Side-chain swaps in a minibinder against a HEAT repeat protein

The site on this HEAT repeat domain-containing protein from Pseudomonadota poses a problem of mixed chemistry. Its helices expose aliphatic and aromatic side chains among several acidic ones, so a binder has to cover nonpolar surface while accommodating the carboxylates beside it. The starting design, a 75-residue minibinder, meets the site with its first and third helices. All structures and effects on binding described here are computed, and none is measured.

Target sequence: MKLNAWNEIVSGLSNPDVTTCVEAASRLHASAAPEDIPRLLSLLDSDDFFVREAAAWPLAELAGPVALPQLLKAYQRGFEEGHDNDGFSAALLEIPALFGPEATRAIASFAATVEGKIKGHALWLLEFCDKDGEAGSSGG

Starting binder sequence: SEEERRRYLEYRYLRLRYHFVRQAMAAGLSEETAVELFTDLFEYLLRRSGSVEEALNEMQIELIELIIANAEARR

Predicted structure:
Amino acid sequence: MKLNAWNEIVSGLSNPDVTTCVEAASRLHASAAPEDIPRLLSLLDSDDFFVREAAAWPLAELAGPVALPQLLKAYQRGFEEGHDNDGFSAALLEIPALFGPEATRAIASFAATVEGKIKGHALWLLEFCDKDGEAGSSGG
Amino acid sequence: SEEERRRYLEYRYLRLRYHFVRQAMAAGLSEETAVELFTDLFEYLLRRSGSVEEALNEMQIELIELIIANAEARR
């Protein structure tokens, strides 16, 4: 995505008008490409829940298995801030849906390296994964 | 505040509609039909529960089920 289009979208994500905010989030999802992955990862560090959730959808679809640590960290932050996180949950479920055995291996491997609530989220995602990928994991 | 809660629920509604329509279109529906289905289903859930928040929670469950169904169809 061209830098000026990116800046325009990101500016809209913080707009107090709900319709403008949602339109920006929809444009981000529709326009994001693999080249945008570093910028999407940066948005997951935003203090604004709406910005983090907007970034989670395209990032999960483009690079969910690779971005799993950052996604689950941002996911847990939403709960700590008192959000229901339902939209973020749906974005995370695209990862096993789209990546099959790769998602199984990545999620199982990551779950083995973490503790506490982050581990719980990874184990939750693993419930939706293809068992064949889990059997093939070398990191597990 | 009550105003902030209304904004948050409106945000949830519009985001759910966007993603539901996208998933319904992936399942073969036209955009117009997908929007109509979402709107009709939400109104039904609202009438049943009497609560916007509960209707949105149930609508979220429908989106998750659709994502899973689409994933199974892709396999």
């Amino acid at each position: 995505m061209k830098l000026n289009a990116w800046n325009e979208i990101v500016s809209g994500l913080s707009n107090p008008d709900v319709t403008t905010c949602v339109e920006a989030a929809s444009r981000l999802h529709a326009s994001a490409a693999p080249e945008d992955i570093p910028r999407l990862l940066s948005l997951l560090d935003s203090d604004d829940f709406f910005v983090r959730e907007a970034a989670a959808w395209p990032l999960a679809e483009l690079a969910g298995p690779v971005a799993l640590p950052q996604l689950l960290k941002a996911y847990q932050r939403g709960f700590e801030e008192g959000h229901d996180n339902d939209g973020f949950s749906a974005a995370l479920l695209e990862i096993p849906a789209l990546f099959g055995p790769e998602a199984t291996r990545a999620i199982a491997s990551f779950a083995a390296t973490v503790e506490g609530k982050i581990k719980g989220h990874a184990l939750w995602l693993l419930e939706f994964c293809d068992k064949d990928g889990e059997a093939g994991s070398s990191g597990g | 505040s009550e105003e902030e809660r209304r904004r948050y629920l409106e945000y949830r509604y519009l985001r759910l509609r966007y993603h539901f329509v996208r998933q319904a279109m992936a399942a073969g529906l036209s955009e117009e039909t997908a929007v109509e289905l979402f709107t009709d289903l939400f109104e039904y859930l609202l009438r049943r529960s009497g609560s916007v928040e509960e209707a949105l929670n149930e609508m979220q469950i429908e989106l998750i089920e659709l994502i899973i169904a689409n994933a199974e169809a892709r396999r």

Each variant is compared with the parent sequence, meaning the best design up to that point. Swaps are always in the binder.

The first variant carries p.Tyr18Ile in helix 1, where the tyrosine lies against target Ser26 and His29 and hydrogen-bonds to the histidine. The swap is predicted to weaken binding. Isoleucine only grazes target Val22 and Ser26, and binder Arg22 also leaves His29. A short, branched side chain probably lacks the reach to replace the phenol.

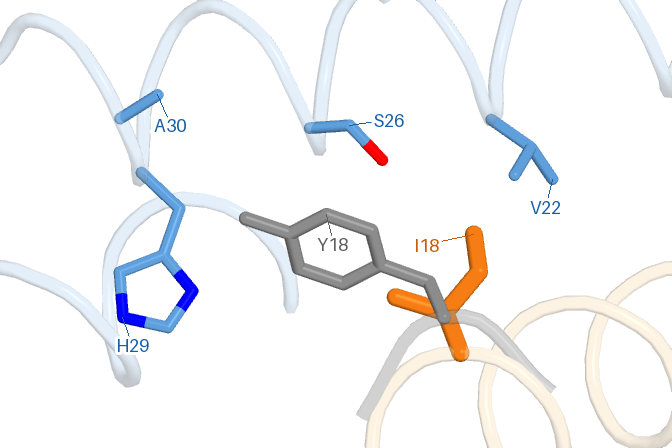
The p.Tyr18Ile swap near target Val22, Ser26 and His29, with the old side chain gray, the new one orange and target residues blue. These views use one predicted model apiece and draw its polar contacts as dashes; the discussion ignores those that don't recur across predictions.

In p.Tyr8Lys, the residue replaced rests on target Phe50 and hydrogen-bonds to target Asp84. Computed binding goes down. Lysine finds no lasting partner despite the nearby acid, suggesting that a flexible cation is a poor substitute for the ring here.

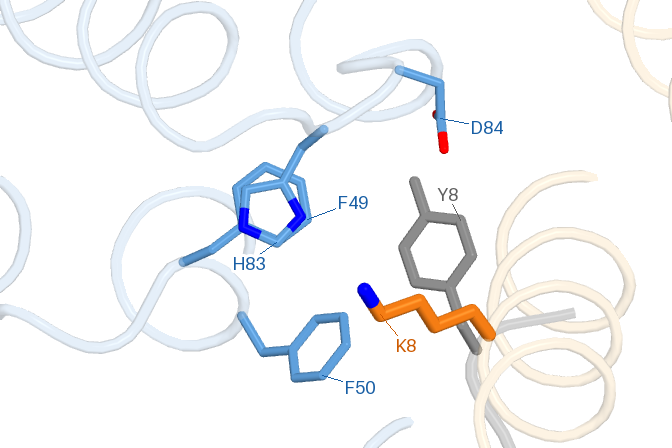
The p.Tyr8Lys swap near target Phe50 and Asp84.

The same tyrosine changes in p.Tyr8His, paired with p.Ala71Leu at a helix 3 alanine that touches target Ala97. This variant comes out behind in the prediction. Histidine keeps the Asp84 hydrogen bond but loses Phe50, leucine still meets Ala97, and binder Gln60 loses its bond to the backbone of target Asp86. Reduced aromatic contact may contribute, though the swaps cannot be separated.

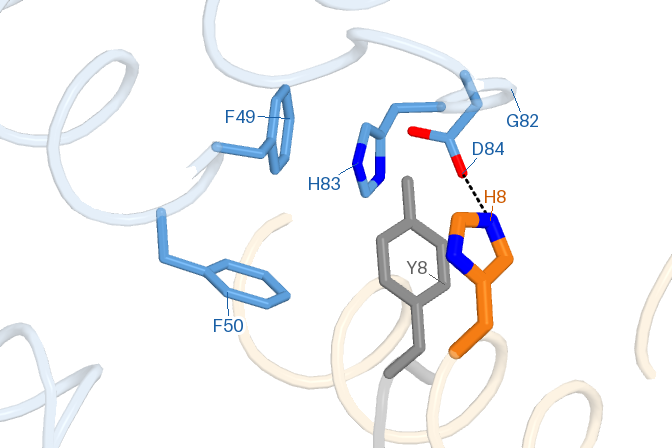
The p.Tyr8His swap near target Phe50 and Asp84.

Next, p.Glu10Arg and p.Leu14Ile alter helix 1 residues that lie against target Val18 and Val22, respectively. The modelled interface deteriorates sharply. The binder can no longer be placed reliably, so there are no contacts to show whether charge reversal, the new branching or both are responsible.

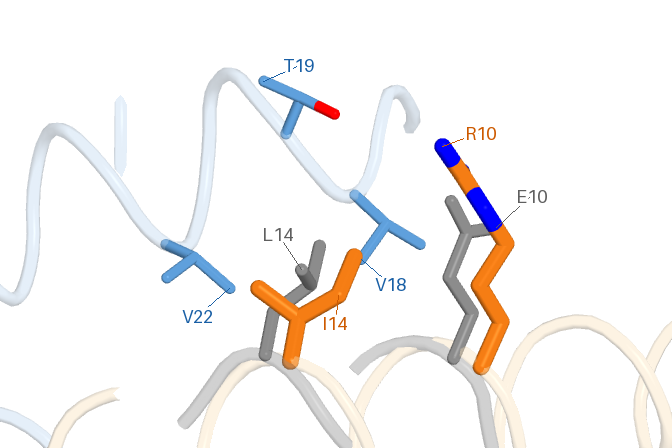
The p.Glu10Arg and p.Leu14Ile swaps near target Val18 and Val22.

The swap p.Ile67Ala shortens a helix 3 side chain that spans target Ala90 and Leu93. The modelled interaction gets much weaker. Alanine reaches only Ala90 and the binder shifts, gaining some helix 1 contacts while its Arg7 leaves target Pro16 and Val18. The isoleucine's nonpolar bulk appears to help seat the whole binder.

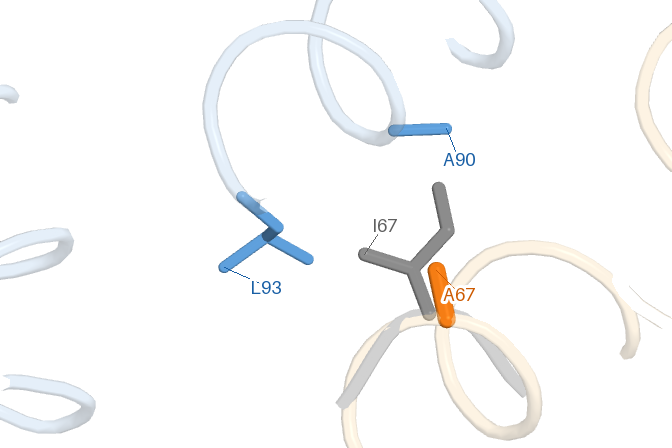
The p.Ile67Ala swap near target Ala90 and Leu93, with the old binder laid onto the new pose.

Another variant combines p.Tyr18Phe, which removes the hydroxyl from the partner of target His29, with p.Arg74Glu, at an arginine that brushes target Ala97 and Leu98. Computed binding goes down steeply. Phenylalanine retains Ser26 alone, binder Arg22 loses its contact with His29, and Glu74 engages nothing consistently. The missing hydrogen bond is a plausible cause, but so is added negative charge facing an acidic target.

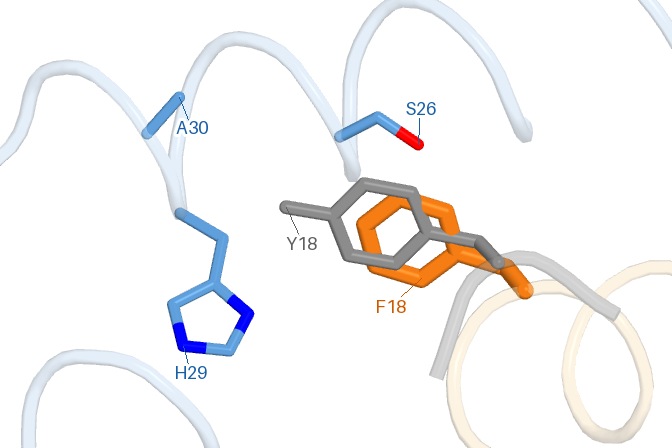
The p.Tyr18Phe swap near target Ser26 and His29.

With p.Tyr18Ser and p.Arg22Gln, both binder residues lying against target His29 change, including an arginine that forms salt bridges with target Glu61 and Glu94. The pair is predicted to weaken binding. Ser18 just reaches target Ser26, Gln22 only skims His29, and the bridges are gone. Both replacements seem too short for the original contacts.

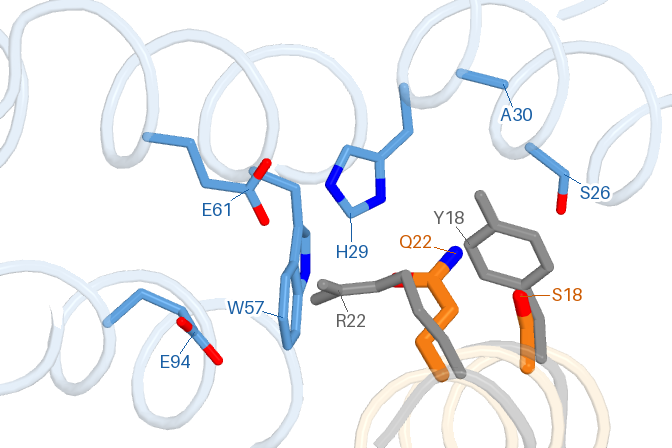
The p.Tyr18Ser and p.Arg22Gln swaps near target Ser26, His29, Glu61 and Glu94.

Further along helix 1, p.Gln23Asp replaces a hydrogen-bond partner of target Glu94, and p.Ala26Lys replaces a residue with no regular target contact. The modelled interface improves, and this variant becomes the parent sequence. Lys26 forms a salt bridge with Glu94, which binder Ile67 now also touches. Asp23 puts a like charge near that glutamate, so the bridge may outweigh some repulsion, although neither swap is tested alone.

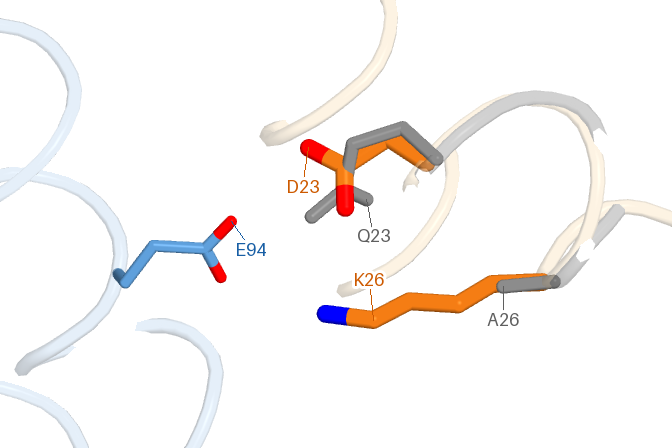
The p.Gln23Asp and p.Ala26Lys swaps near target Glu94.

On this background, p.Ile67Leu alters the residue touching target Ala90, Leu93 and Glu94, while p.Ala71Trp enlarges the one touching target Ala97. The variant comes out far behind in the prediction. No dependable binding arrangement emerges. Crowding along helix 3 is conceivable, but there are no contacts to confirm it.

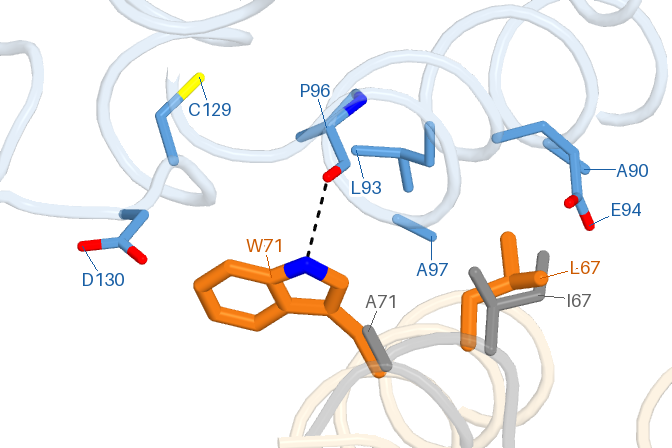
The p.Ile67Leu and p.Ala71Trp swaps near target Ala90, Leu93, Glu94 and Ala97.

The single swap p.His19Asp replaces a helix 1 histidine that lies against target His29 and Trp57 and hydrogen-bonds to the tryptophan. It is predicted to weaken binding greatly. Aspartate loses Trp57 and hardly reaches His29, and binder Tyr18 loses its hydrogen bond to that histidine. A small carboxylate probably cannot cover these rings as an imidazole does.

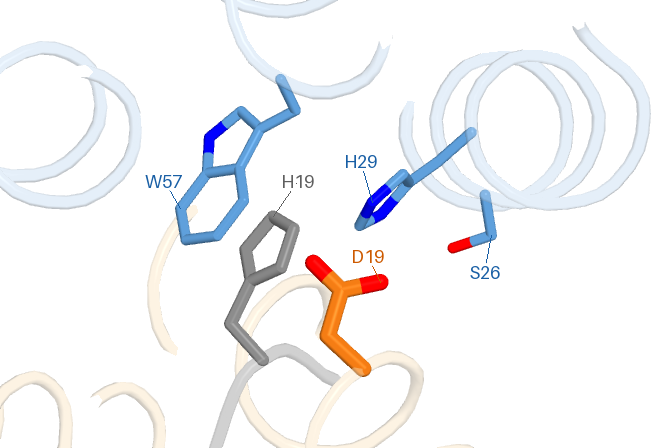
The p.His19Asp swap near target His29 and Trp57.

A further variant joins p.Ala71Trp, opposite target Ala97, with p.Leu63Val, at a leucine in light contact with target Trp57 and Ala90. Computed binding goes down by a large margin. Tryptophan spreads over target Pro96, Ala97 and Asp130, valine keeps only a faint contact with Ala90, and binder Ile67 leaves Glu94. The indole may disturb how helix 3 sits, though the shorter valine could also contribute.

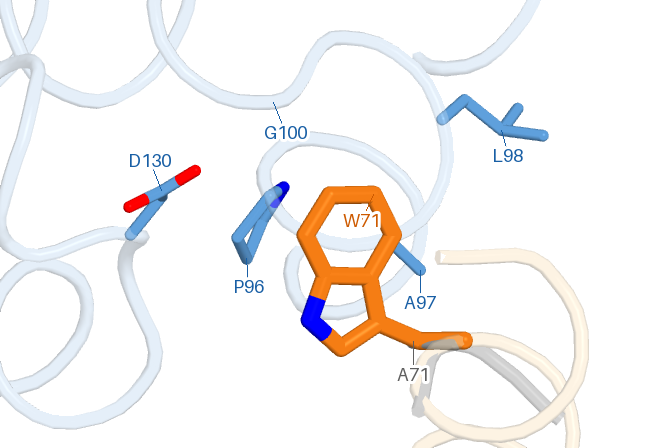
The p.Ala71Trp swap near target Pro96, Ala97 and Asp130.

The pair p.Arg12Tyr and p.Tyr18Lys replaces an arginine salt-bridged to target Asp84 and Asp86 and the tyrosine that meets target Ser26 and His29. The modelled interaction gets far weaker. Tyr12 settles against target Asp86 and Gly87, while Lys18 turns to target Val22 and forms a salt bridge with target Glu23. These gains apparently fail to offset the loss of the old contacts and of the bridge from binder Lys26 to Glu94.

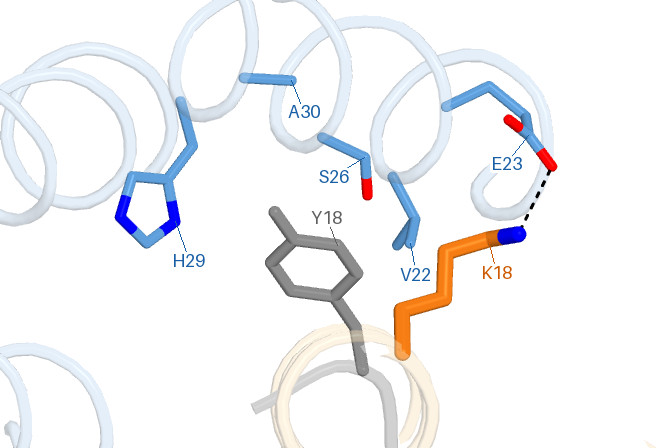
The p.Tyr18Lys swap near target Val22, Glu23, Ser26 and His29.

In p.Tyr11Arg, the outgoing helix 1 residue covers target Cys21, Val22 and Phe50 and hydrogen-bonds to target Glu53. The swap is predicted to strengthen binding substantially and is carried into the parent sequence. Arginine keeps only Phe50, which binder Arg15 now joins and binder Tyr8 leaves. These contacts do not explain so large a gain. A cation may suit an aromatic ring in acidic surroundings, but Arg11 shows no salt bridge.

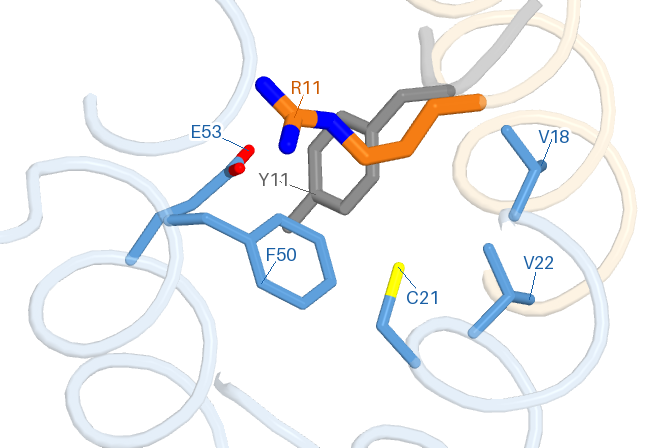
The p.Tyr11Arg swap near target Cys21, Val22, Phe50 and Glu53.

Two arginines change in p.Arg12Leu and p.Arg15Leu, the first now only grazing target Asp84 and the second lying across target Val22, Ala25 and Phe50. Computed binding is about unchanged, and the parent sequence stays. Leu12 has no stable partner and Leu15 keeps Phe50, while binder Arg11 gains target Cys21 and binder Tyr18 bonds to the backbone of target Ser26. Neither charge seems essential here, perhaps because neighbors compensate.

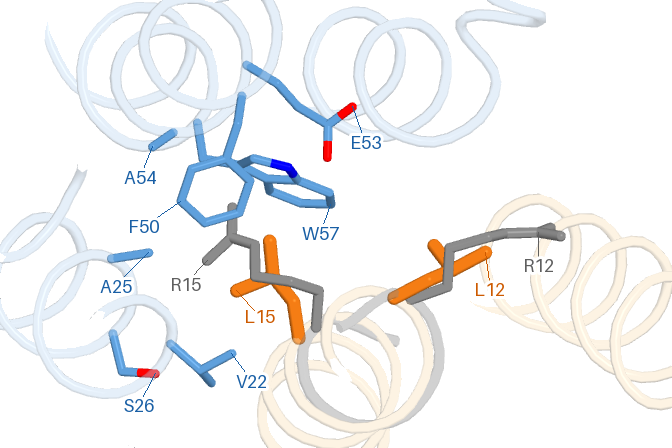
The p.Arg12Leu and p.Arg15Leu swaps near target Val22, Ala25 and Phe50.

The swap p.Leu14Ala trims the side chain resting on target Val22. The modelled interface deteriorates. Alanine still touches Val22, so no lost partner accounts for the result, but a methyl group presumably buries less of the valine.

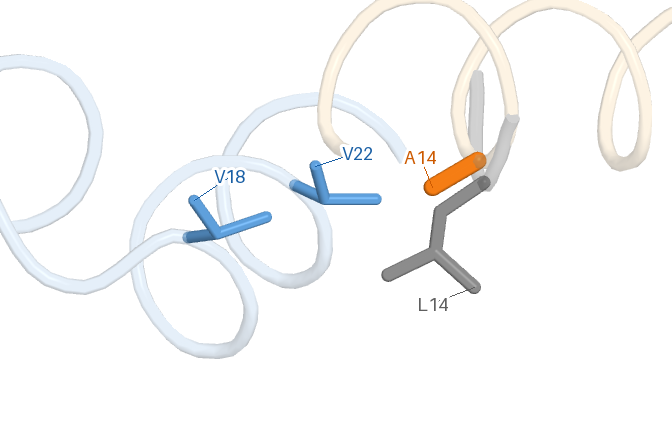
The p.Leu14Ala swap near target Val18 and Val22.

With p.Tyr18Leu, an aliphatic residue takes the place of the tyrosine that contacts target Ser26 and hydrogen-bonds to target His29. The variant comes out far behind in the prediction. Leucine holds only Ser26, and binder His19 loses His29 as well. Every replacement tried at position 18 gives up this histidine, which suggests that the ring's reach and its hydroxyl work together.

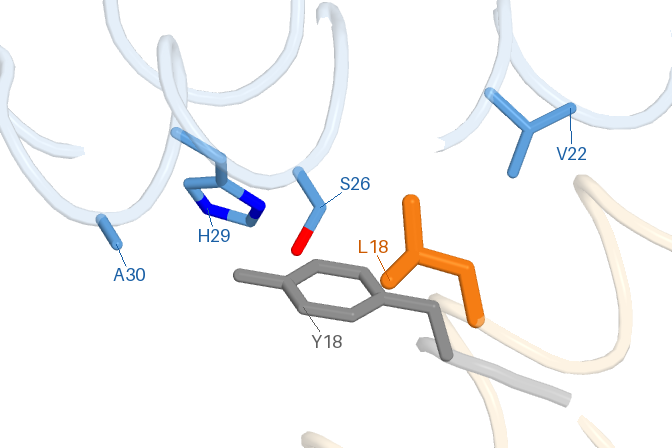
The p.Tyr18Leu swap near target Ser26 and His29.

The combination of p.Arg12Ser and p.Ile68Val shortens the arginine that skims target Asp84 and the helix 3 isoleucine that meets target Phe128. The modelled interaction stays about level, and neither swap is kept. Serine makes no lasting contact, while valine preserves the one with Phe128, probably enough at this position. As with the two leucines, binder Tyr8 loses its Asp84 hydrogen bond at no evident net cost.

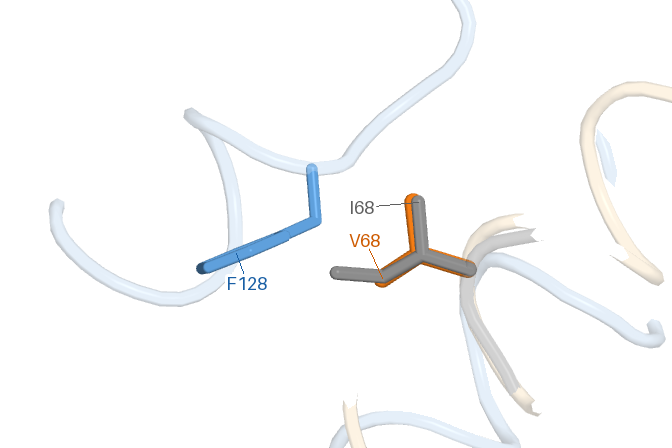
The p.Ile68Val swap near target Phe128.

The best design overall carries p.Tyr11Arg, p.Gln23Asp and p.Ala26Lys. It comes out far ahead of the starting design in the prediction, and its interface is modelled with confidence.

Final binder sequence: SEEERRRYLERRYLRLRYHFVRDAMKAGLSEETAVELFTDLFEYLLRRSGSVEEALNEMQIELIELIIANAEARR

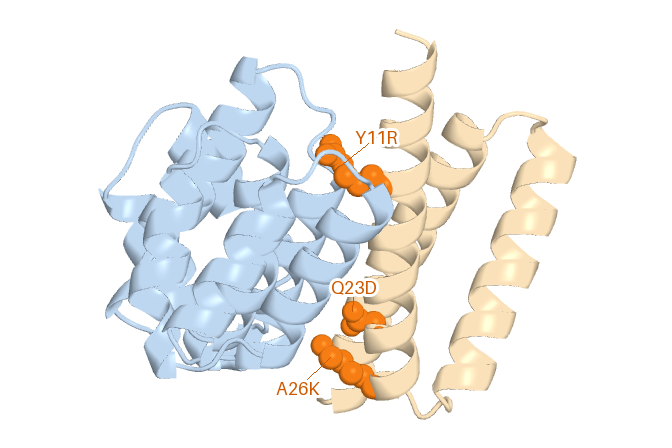
The whole final complex, with the target pale blue, the binder pale orange and side chains that differ from the start as orange spheres.

On helix 1, the predictions favor tyrosine at binder position 18 and histidine at 19, covering target Ser26, His29 and Trp57. They also favor arginine at 11 against target Phe50, leucine at 14 against target Val22, and tyrosine over lysine at 8. Lysine at 26, bridging to target Glu94, is supported only in combination with aspartate at 23. On helix 3, position 67 appears to need the bulk of isoleucine near target Ala90 and Leu93, and alanine at 71 fares better than any variant that enlarges it, though each of those includes a second swap.

In the later parent sequence, positions 12, 15 and 68 look tolerant of the paired swaps tried. The predictions argue against replacing Tyr18, putting an acid at 19, or cutting 14 or 67 back to alanine. They also discourage choosing a side chain merely because it touches more of the target, since the largest computed gain comes from one that touches less.